The target was an addiction module killer protein from Bacteroidales, and the binder was a 120-residue nanobody.

Target sequence: MEINFKEIYLRDLYEKGKADKKHRFQPQIIKRYIRVIDLMVNEDNVLGLTKYNSLNYEHLSGNKEGLSSVRVNDQYRIEFEEEIEDGKTIATICNITELSNHYK

Starting nanobody: EVQLVESGGGLVQPGGSLRLSCAASGFAVSDGYMSWVRQAPGKGLEWIGRIKRDGTINYNPSLKSLVTISRDNSKNTLYLQMNSLRAEDTATYYCATIVFPSELTIKMYWGQGTTVTVSS

The two are predicted to dock like this:
């Protein structure tokens, strides 16, 4: 499926494997982020994410209503918006909004 | 339109060598993150290696001594050289690419695969 990075640092983590001064992550987190993005882009749609129990794909609630997430490790998750392309019934676009550590 | 077409598969004897080709169209191979992946009969997908836009190549450690990935930018083609083939290397071999349609977007495309059979 299509992956959009909502901020440049998210693209640079994937493409360059490097954090910037505002968004600091340990190298092991960056490696896992890259692997999870690879898993996501390889799926046809968001239902493909359910095949991987370690991703713990879920829809968020409360102040993050409308977002979804997948697990990177015990401390970090990738947060994203889902989009359904015209003529589809399942989301085929993920808009990556944050690599978040709010879960530990 | 992005397309990937693998070729060069077929029947080969144990101990033989084979070079697979992946002809790309709709993007330059130098601008893609390109991968080789295989699927043995009744097995899951096994990644072989990836060549990045800057030319850096990462291999699956278990296959590193058996395969070589290269590309020819003038022919817009990715290659997989395989040596010392064994029956366990029998699989469908796919090339795949991540392209960057825009600065902040990635998308993945697959070829149809080419079948390699290693048998005496």
């Amino acid at each position: 499926m299509e992956i959009n990075f909502k901020e440049i640092y998210l693209r640079d983590l994937y493409e360059k494997g490097k954090a910037d001064k505002k968004h600091r992550f340990q190298p092991q987190i960056i490696k896992r982020y890259i692997r999870v993005i690879d898993l996501m882009v390889n799926e046809d749609n968001v239902l493909g994410l359910t095949k991987y129990n370690s991703l713990n794909y879920e829809h968020l609630s409360g102040n993050k209503e409308g977002l979804s997430s997948v697990r990177v490790n015990d401390q970090y998750r990738i947060e994203f918006e889902e989009e359904i392309e015209d003529g589809k019934t399942i989301a085929t676009i993920c808009n990556i909004t944050e690599l978040s550590n709010h879960y530990k | 339109e992005v397309q990937l077409v693998e070729s060069g598969g077929g029947l080969v004897q144990p101990g033989g060598s084979l070079r697979l080709s992946c002809a790309a169209s709709g993007f330059a191979v130098s601008d893609g993150y390109m991968s080789w992946v295989r699927q043995a009969p009744g097995k899951g997908l096994e990644w072989i290696g990836r060549i990045k836009r800057d030319g850096t190549i990462n291999y699956n450690p278990s296959l590193k001594s058996l395969v070589t990935i290269s590309r020819d930018n003038s022919k817009n083609t990715l290659y997989l050289q395989m040596n010392s083939l064994r029956a366990e290397d029998t699989a469908t071999y796919y090339c795949a690419t991540i392209v960057f349609p825009s600065e902040l977007t990635i998308k993945m495309y697959w070829g149809q695969g080419t079948t390699v059979t290693v048998s005496s």

The site combined the target's N-terminal strand, Glu2 to Phe5, with a helical surface that included Ile8, Arg11, Tyr14, Glu15, Asp38, Val41 and Asn42. The nanobody's CDR3 paired with the strand through backbone hydrogen bonds. Residues are numbered sequentially along each chain, not by an antibody scheme. All structures and binding effects were computed, not measured, and may be mistaken.

The starting nanobody served as the working design, the best so far, on which substitutions were made. The first design combined Ile98Val and Leu104Ile in CDR3. Ile98 had rested against the target's Val41, while Leu104 had touched Phe5, Ile8 and Arg11 and bonded backbone to backbone with Phe5. Predicted affinity fell sharply. The complex could not be modelled reliably, so no contacts explained why such conservative changes cost so much.

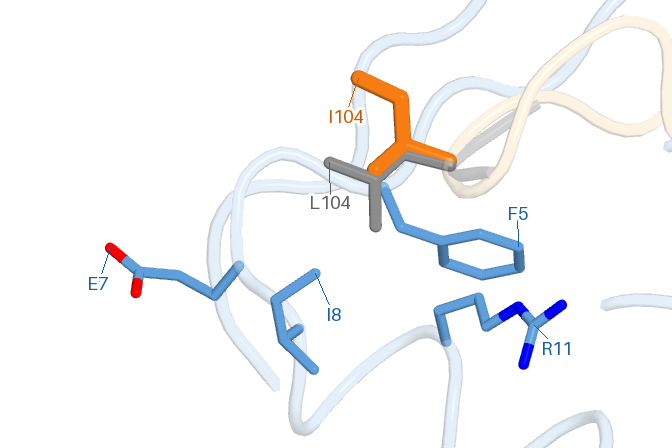
Leu104Ile is shown with the old side chain in gray, the new one in orange, and target residues Phe5, Glu7, Ile8 and Arg11 in blue. The close-ups each come from a single predicted structure, whose polar contacts are dashed; the discussion ignores those that don't recur across predictions.

Leu104Thr and Ile106Leu changed both residues whose backbones paired with the target strand. Leu104 had paired with Phe5, and Ile106 with Ile3, its side chain lying among Ile3, Phe5, Tyr14 and Val41. The design scored far below the working design. No dependable binding mode emerged. Reduced hydrophobicity at 104 or altered branching at 106 may have unsettled the pairing.

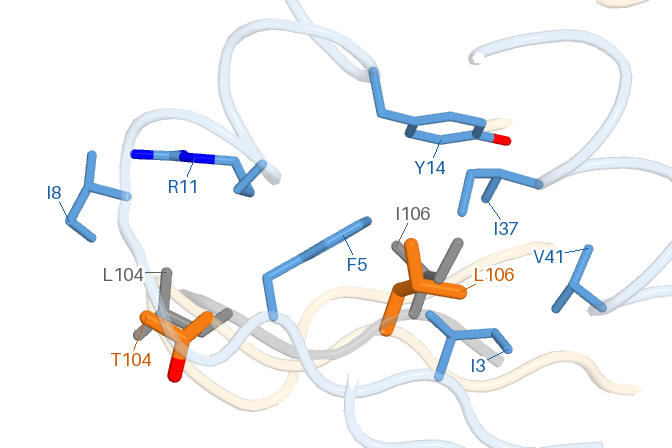
Ile106Leu and Leu104Thr are shown with target residues including Ile3, Phe5, Ile8 and Tyr14.

Tyr33Glu in CDR1 was joined by Lys107Phe in CDR3. Tyr33 had leaned on the target's Glu15 and hydrogen-bonded to its backbone, while Lys107 had only grazed Met1, Glu2 and Val41. The pair was predicted to impair binding greatly. Phe107 settled against Met1 and Glu2, but Glu33 just brushed Tyr14. Replacing a ring with a negative charge near the acidic Glu15 and Asp38 plausibly outweighed the new packing, though the effects were not separated.

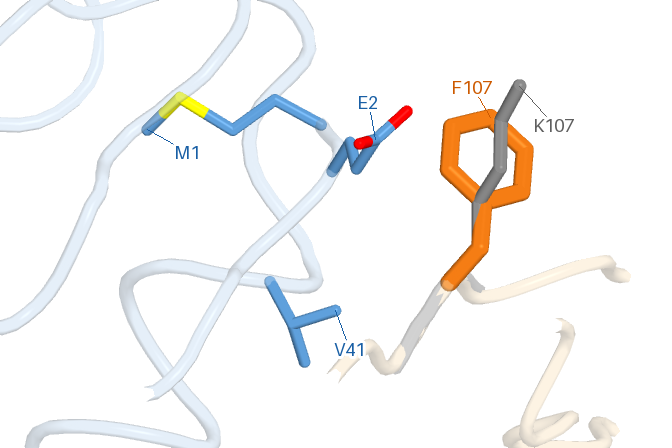
Lys107Phe is shown beside the target's Met1, Glu2 and Val41.

Tyr33Phe removed the hydroxyl from the ring that had met the target's Glu15, and Leu104Gly removed the side chain lying against Phe5, Ile8 and Arg11. With both, predicted affinity was much lower. The nanobody's placement became uncertain. Glycine offers no side-chain packing and makes a loop more flexible, which could account for this, but the missing hydroxyl may also have mattered.

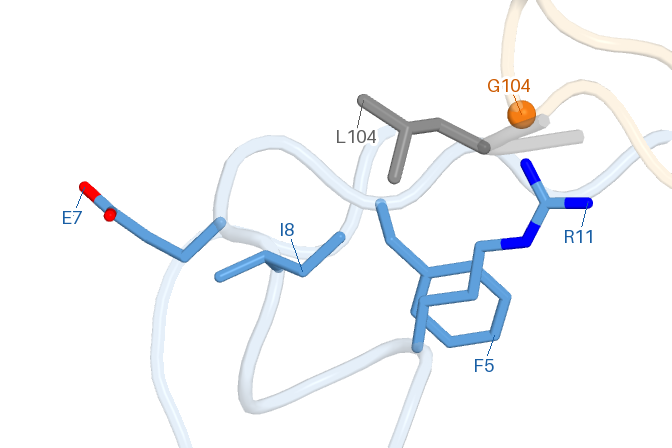
Leu104Gly is shown with the target's Phe5, Glu7, Ile8 and Arg11.

Ile98Leu and Phe100Asn came next, both in CDR3. Ile98 had contacted the target's Val41, and Phe100 had scarcely reached Glu15. Predicted affinity fell. Leu98 touched Tyr14 as well as Val41, and Asn100 hydrogen-bonded to Glu15. However, the binder's Tyr33 left Glu15 to bond with Asp38, and its Arg53 lost a salt bridge to Glu15. The new contacts seemed to come at the expense of more useful ones.

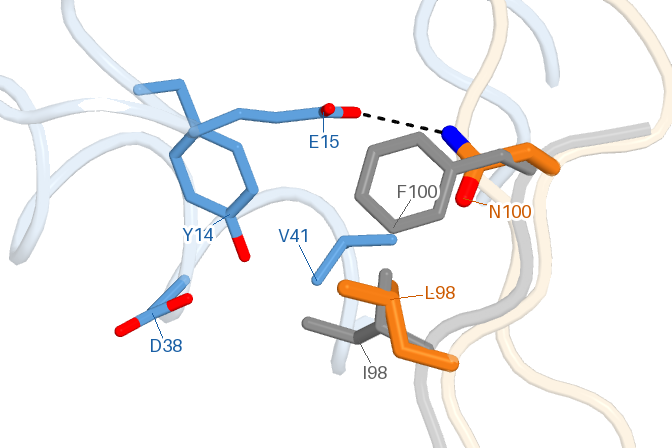
Ile98Leu and Phe100Asn are shown with the target's Tyr14, Glu15, Asp38 and Val41.

Ile98Trp put a large aromatic side chain where isoleucine had met the target's Val41. This design scored far below the working design and gave no trustworthy complex. The fused rings may have been too wide for the space among the target's Tyr14, Asp38 and Val41.

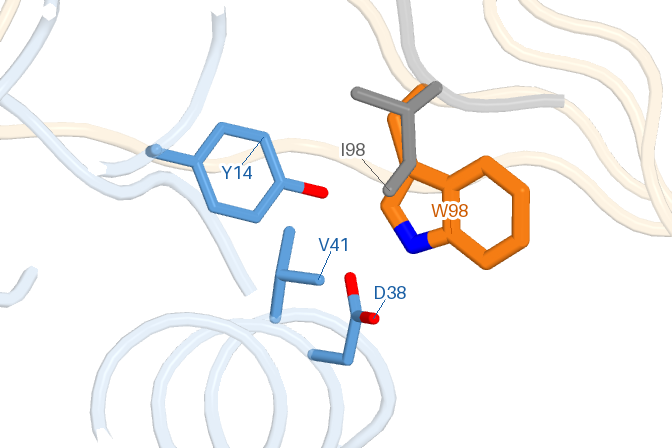
Ile98Trp is overlaid on the earlier design's pose, near the target's Tyr14, Asp38 and Val41.

Ile98Leu was then made alone, moving the branch point of the side chain that had touched the target's Val41. Predicted affinity fell steeply, and the binding mode was left unresolved. Leucine and isoleucine are alike in size and hydrophobicity, so shape appeared to matter here.

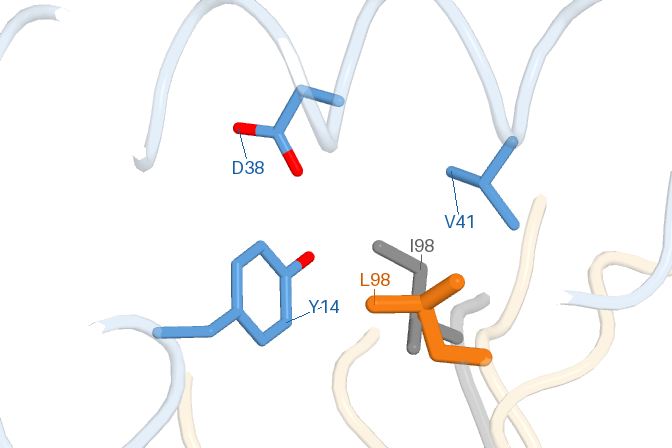
Ile98Leu is shown among the target's Tyr14, Asp38 and Val41.

Ile106Pro replaced the residue that had bonded to the backbone of the target's Ile3 and nestled against Phe5, Tyr14 and Val41. It was predicted to impair binding severely. No reliable complex was obtained. Proline lacks an amide hydrogen and restricts the backbone, so it probably disrupted strand pairing while also covering less of the hydrophobic patch.

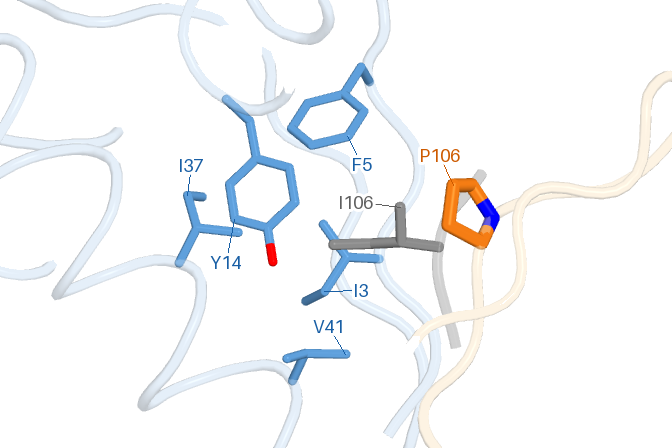
Ile106Pro is overlaid on the earlier design's pose, with the target's Ile3, Phe5, Tyr14, Ile37 and Val41.

Phe100Asn, on its own, exchanged a ring that had lightly touched the target's Glu15 for a small amide. Predicted affinity was far lower, with no well-defined placement. So faint a contact did not explain the loss, although the ring may have supported the shape of CDR3. It was also unclear why Phe100Asn and Ile98Leu each fared worse alone than together.

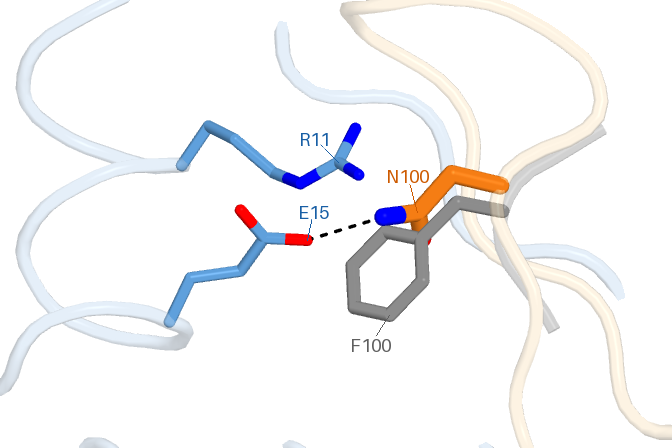
Phe100Asn is shown near the target's Arg11 and Glu15.

Arg53Leu, in CDR2, replaced the arginine that had formed a salt bridge with the target's Glu15. Predicted affinity rose, and this became the working design. Leu53 lay against Glu15, the binder's Tyr33 moved its hydrogen bond to the backbone of Tyr14, and both Tyr33 and Ile98 gained packing against Tyr14. An exposed salt bridge is often worth little. Removing the long, charged side chain may have allowed a closer fit and eased repulsion from the target's Arg11.

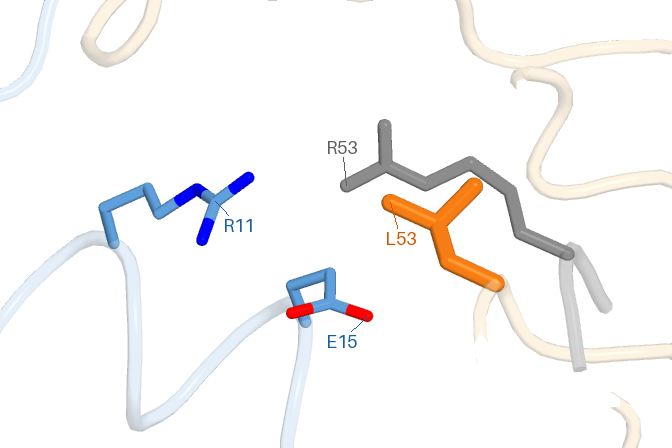
Arg53Leu is shown beside the target's Arg11 and Glu15.

Tyr33Arg and Leu53Arg placed positive charges on CDR1 and CDR2. Tyr33 had touched the target's Tyr14 and Glu15 and bonded to the Tyr14 backbone, while Leu53 had touched Glu15. The design scored far below the new working design. Arg33 hydrogen-bonded to Tyr14 and formed a salt bridge with Asp38. Arg53 regained its bridge to Glu15 but sat close to Arg11, and the binder's Ile98 and Lys107 lost their packing against Tyr14 and Glu2, respectively. Repulsion and looser packing probably outweighed the salt bridges.

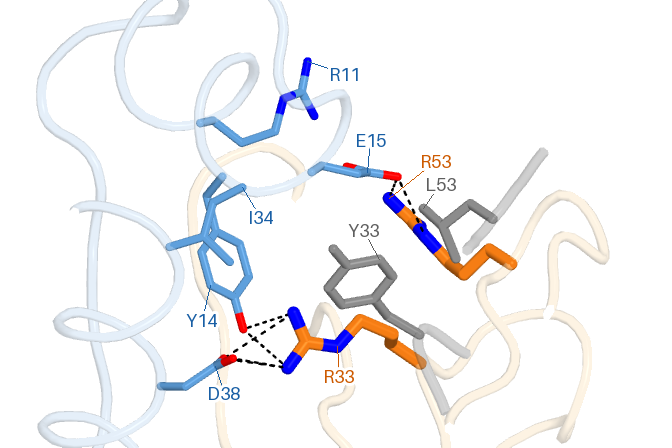
Tyr33Arg and Leu53Arg are shown with the target's Arg11, Tyr14, Glu15, Ile34 and Asp38.

Thr105Ala trimmed a CDR3 side chain that had lain against the target's Glu2 and hydrogen-bonded to Asn4. Predicted affinity fell a long way, and the complex was too uncertain to interpret. Alanine cannot make that side-chain bond and favors a strand less than threonine does, and either could have weakened the pairing.

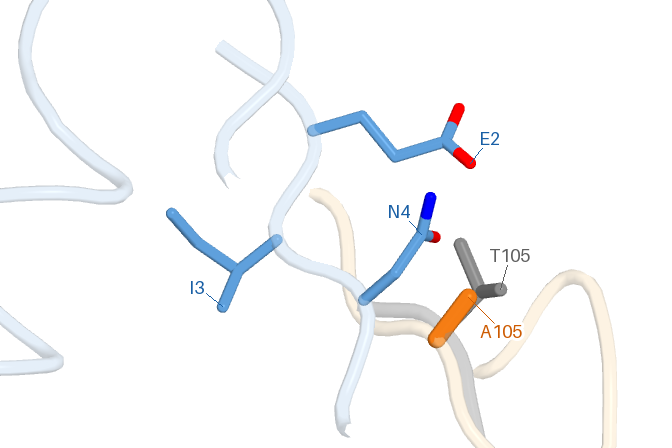
Thr105Ala is shown along the target's Glu2, Ile3 and Asn4.

Thr105Gln was paired with Met108Leu, also in CDR3. Thr105 had engaged the target's Glu2 and Asn4, and Met108 had covered Val41 and Asn42. Together they were predicted to impair binding heavily. No convincing arrangement was found. Glutamine may have carried its polar group too far out, or leucine may have fitted less easily than flexible methionine.

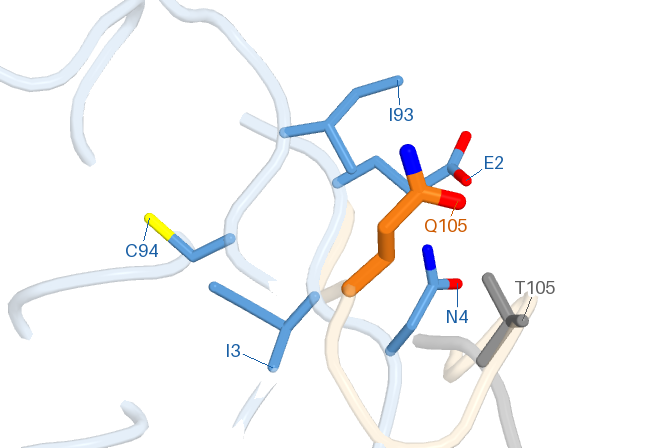
Thr105Gln is overlaid on the earlier design's pose, with target residues including Glu2, Ile3 and Asn4.

Another design combined Tyr33Arg with Leu104Met. Tyr33 had sat against the target's Tyr14 and Glu15, and Leu104 against Phe5, Ile8 and Arg11. Predicted affinity was much lower, and the nanobody could not be placed with confidence. Both designs containing Arg33 had fared poorly, but each included another substitution, so arginine could not be blamed alone.

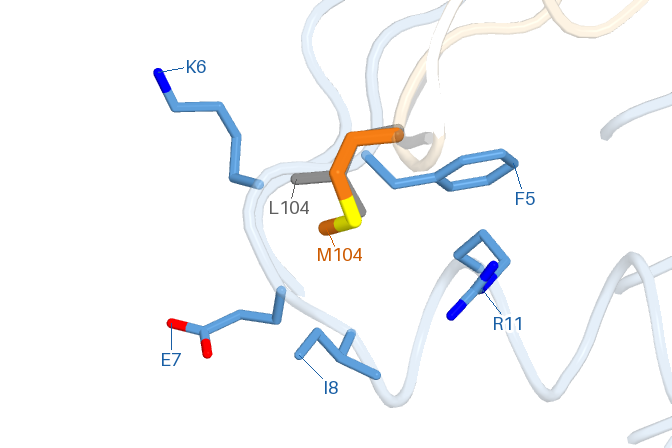
Leu104Met is shown with target residues including Phe5, Ile8 and Arg11.

Leu104Gln and Ile106Glu made both strand-pairing residues polar. Between them, the old side chains had covered the target's Phe5, Ile8, Tyr14 and Val41. The design scored far below the working design and yielded no credible complex. Burying an amide and a carboxylate on this largely nonpolar surface would probably strip them of water with little in return.

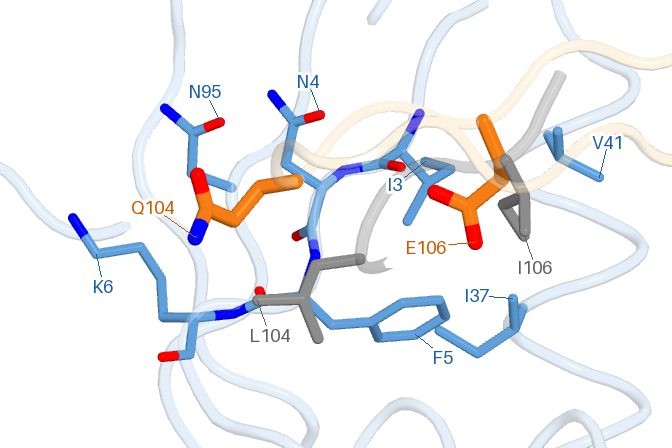
Ile106Glu and Leu104Gln are overlaid on the earlier design's pose, with target residues including Ile3, Phe5, Ile37 and Val41.

Leu53Asn and Ile98Tyr were made together. In the working design, Leu53 had touched the target's Glu15, and Ile98 had touched Tyr14. Predicted affinity rose sharply, and both substitutions were carried into the working design. Asn53 made no lasting contact, while Tyr98 rested on Val41 and hydrogen-bonded to Asp38 and Asn42. The binder's Ser35 also bonded to Asn42, and its framework residues Val37 and Leu45 reached Asn42 and Asp44, respectively. Some contacts were lost, including the Tyr33 hydrogen bond and the packing of Ile106 against Ile3. Tyrosine seemed the likelier contributor, since its ring is narrower than tryptophan's and ends in a hydroxyl that the aliphatic residues lack, but it was not tested alone.

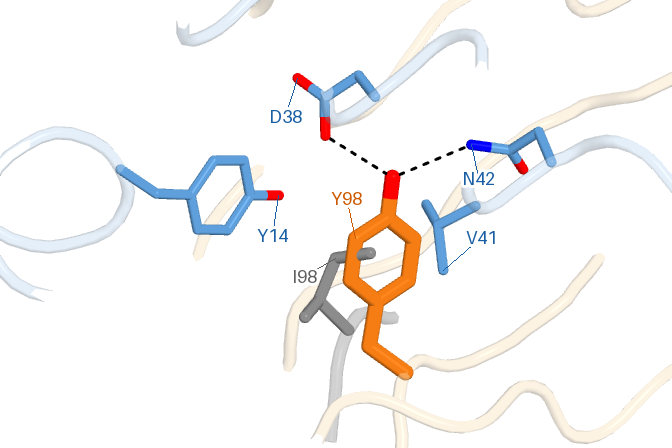
Ile98Tyr is shown among the target's Tyr14, Asp38, Val41 and Asn42.

Tyr33Trp and Tyr98Ile followed, with Asn53 retained. Tyr33 had leaned on the target's Tyr14, and Tyr98 had engaged Asp38, Val41 and Asn42. Predicted affinity fell greatly. Trp33 touched Tyr14 and Glu15, but Ile98 only skimmed Tyr14, Asp38 and Val41, and the new contacts of the binder's Ser35, Val37 and Leu45 disappeared. This supported the idea that Tyr98 helped seat the framework, although Trp33 may have shared in the loss.

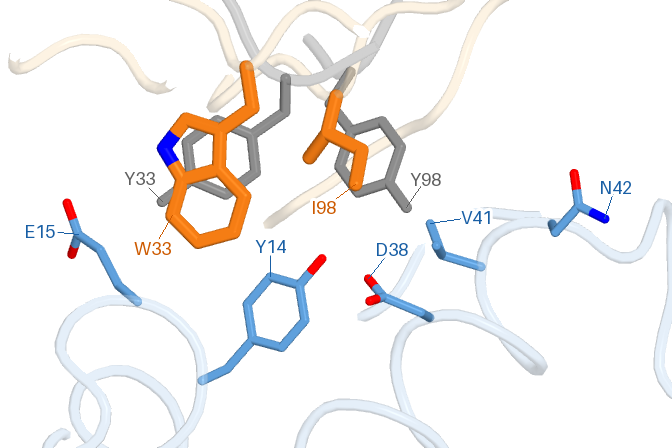
Tyr98Ile and Tyr33Trp are shown with the target's Tyr14, Glu15, Asp38, Val41 and Asn42.

Ile106Leu was made singly, where isoleucine had paired with the target's Ile3 and contacted Phe5, Tyr14 and Val41. It scored far below the working design, leaving the binding mode in doubt. Hydrophobicity alone was apparently insufficient. Isoleucine branches next to the backbone, which probably suited both the strand conformation and the shape of this patch.

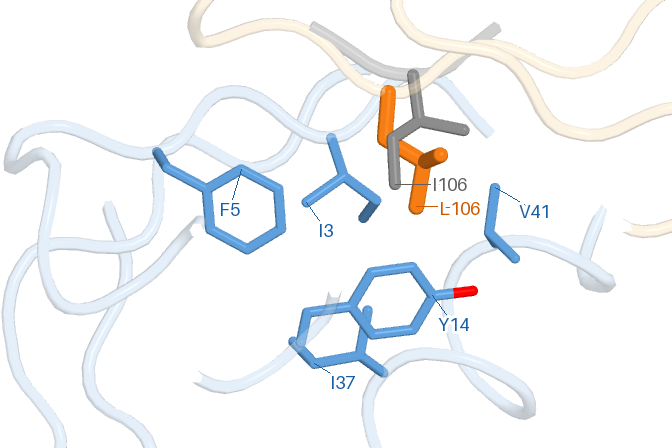
Ile106Leu is shown with the target's Ile3, Phe5, Tyr14, Ile37 and Val41.

The best design overall differed from the start by Arg53Asn and Ile98Tyr, and its predicted affinity was far higher. Its interface was modelled with confidence and included framework Trp47 lying across the target's Arg35, Asp38, Leu39 and Asn42.

Final nanobody: EVQLVESGGGLVQPGGSLRLSCAASGFAVSDGYMSWVRQAPGKGLEWIGRIKNDGTINYNPSLKSLVTISRDNSKNTLYLQMNSLRAEDTATYYCATYVFPSELTIKMYWGQGTTVTVSS

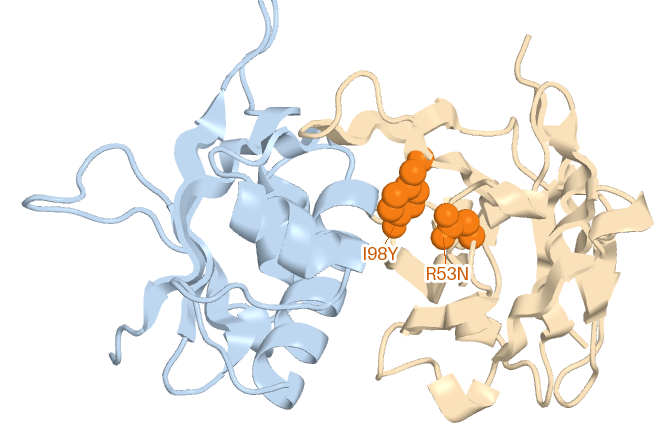
The whole final complex is shown with the target in pale blue, the binder in pale orange, and side chains that differ from the start as orange spheres.

Against this target, the predictions favored a CDR3 that paired with the N-terminal strand and fitted the adjoining hydrophobic patch closely. That meant leucine at 104 against the target's Ile8 and Arg11, threonine at 105 bonding to Asn4, and isoleucine at 106 against Phe5, Tyr14 and Val41. On the helical surface, they favored tyrosine at 98, able to cover Val41 while bonding to Asp38 and Asn42, together with an uncharged residue at 53. The best design also kept Tyr33, Phe100 and Met108, along with salt bridges from Arg50 to the target's Asp38 and from Glu103 to Arg11, whose importance was not tested. The predictions disfavored leucine or tryptophan at 98, designs with a charge at 33, and every change tried from 104 to 106, even conservative ones. Added salt bridges or hydrogen bonds were not favored when they came with the loss of existing packing, except where the interface as a whole grew.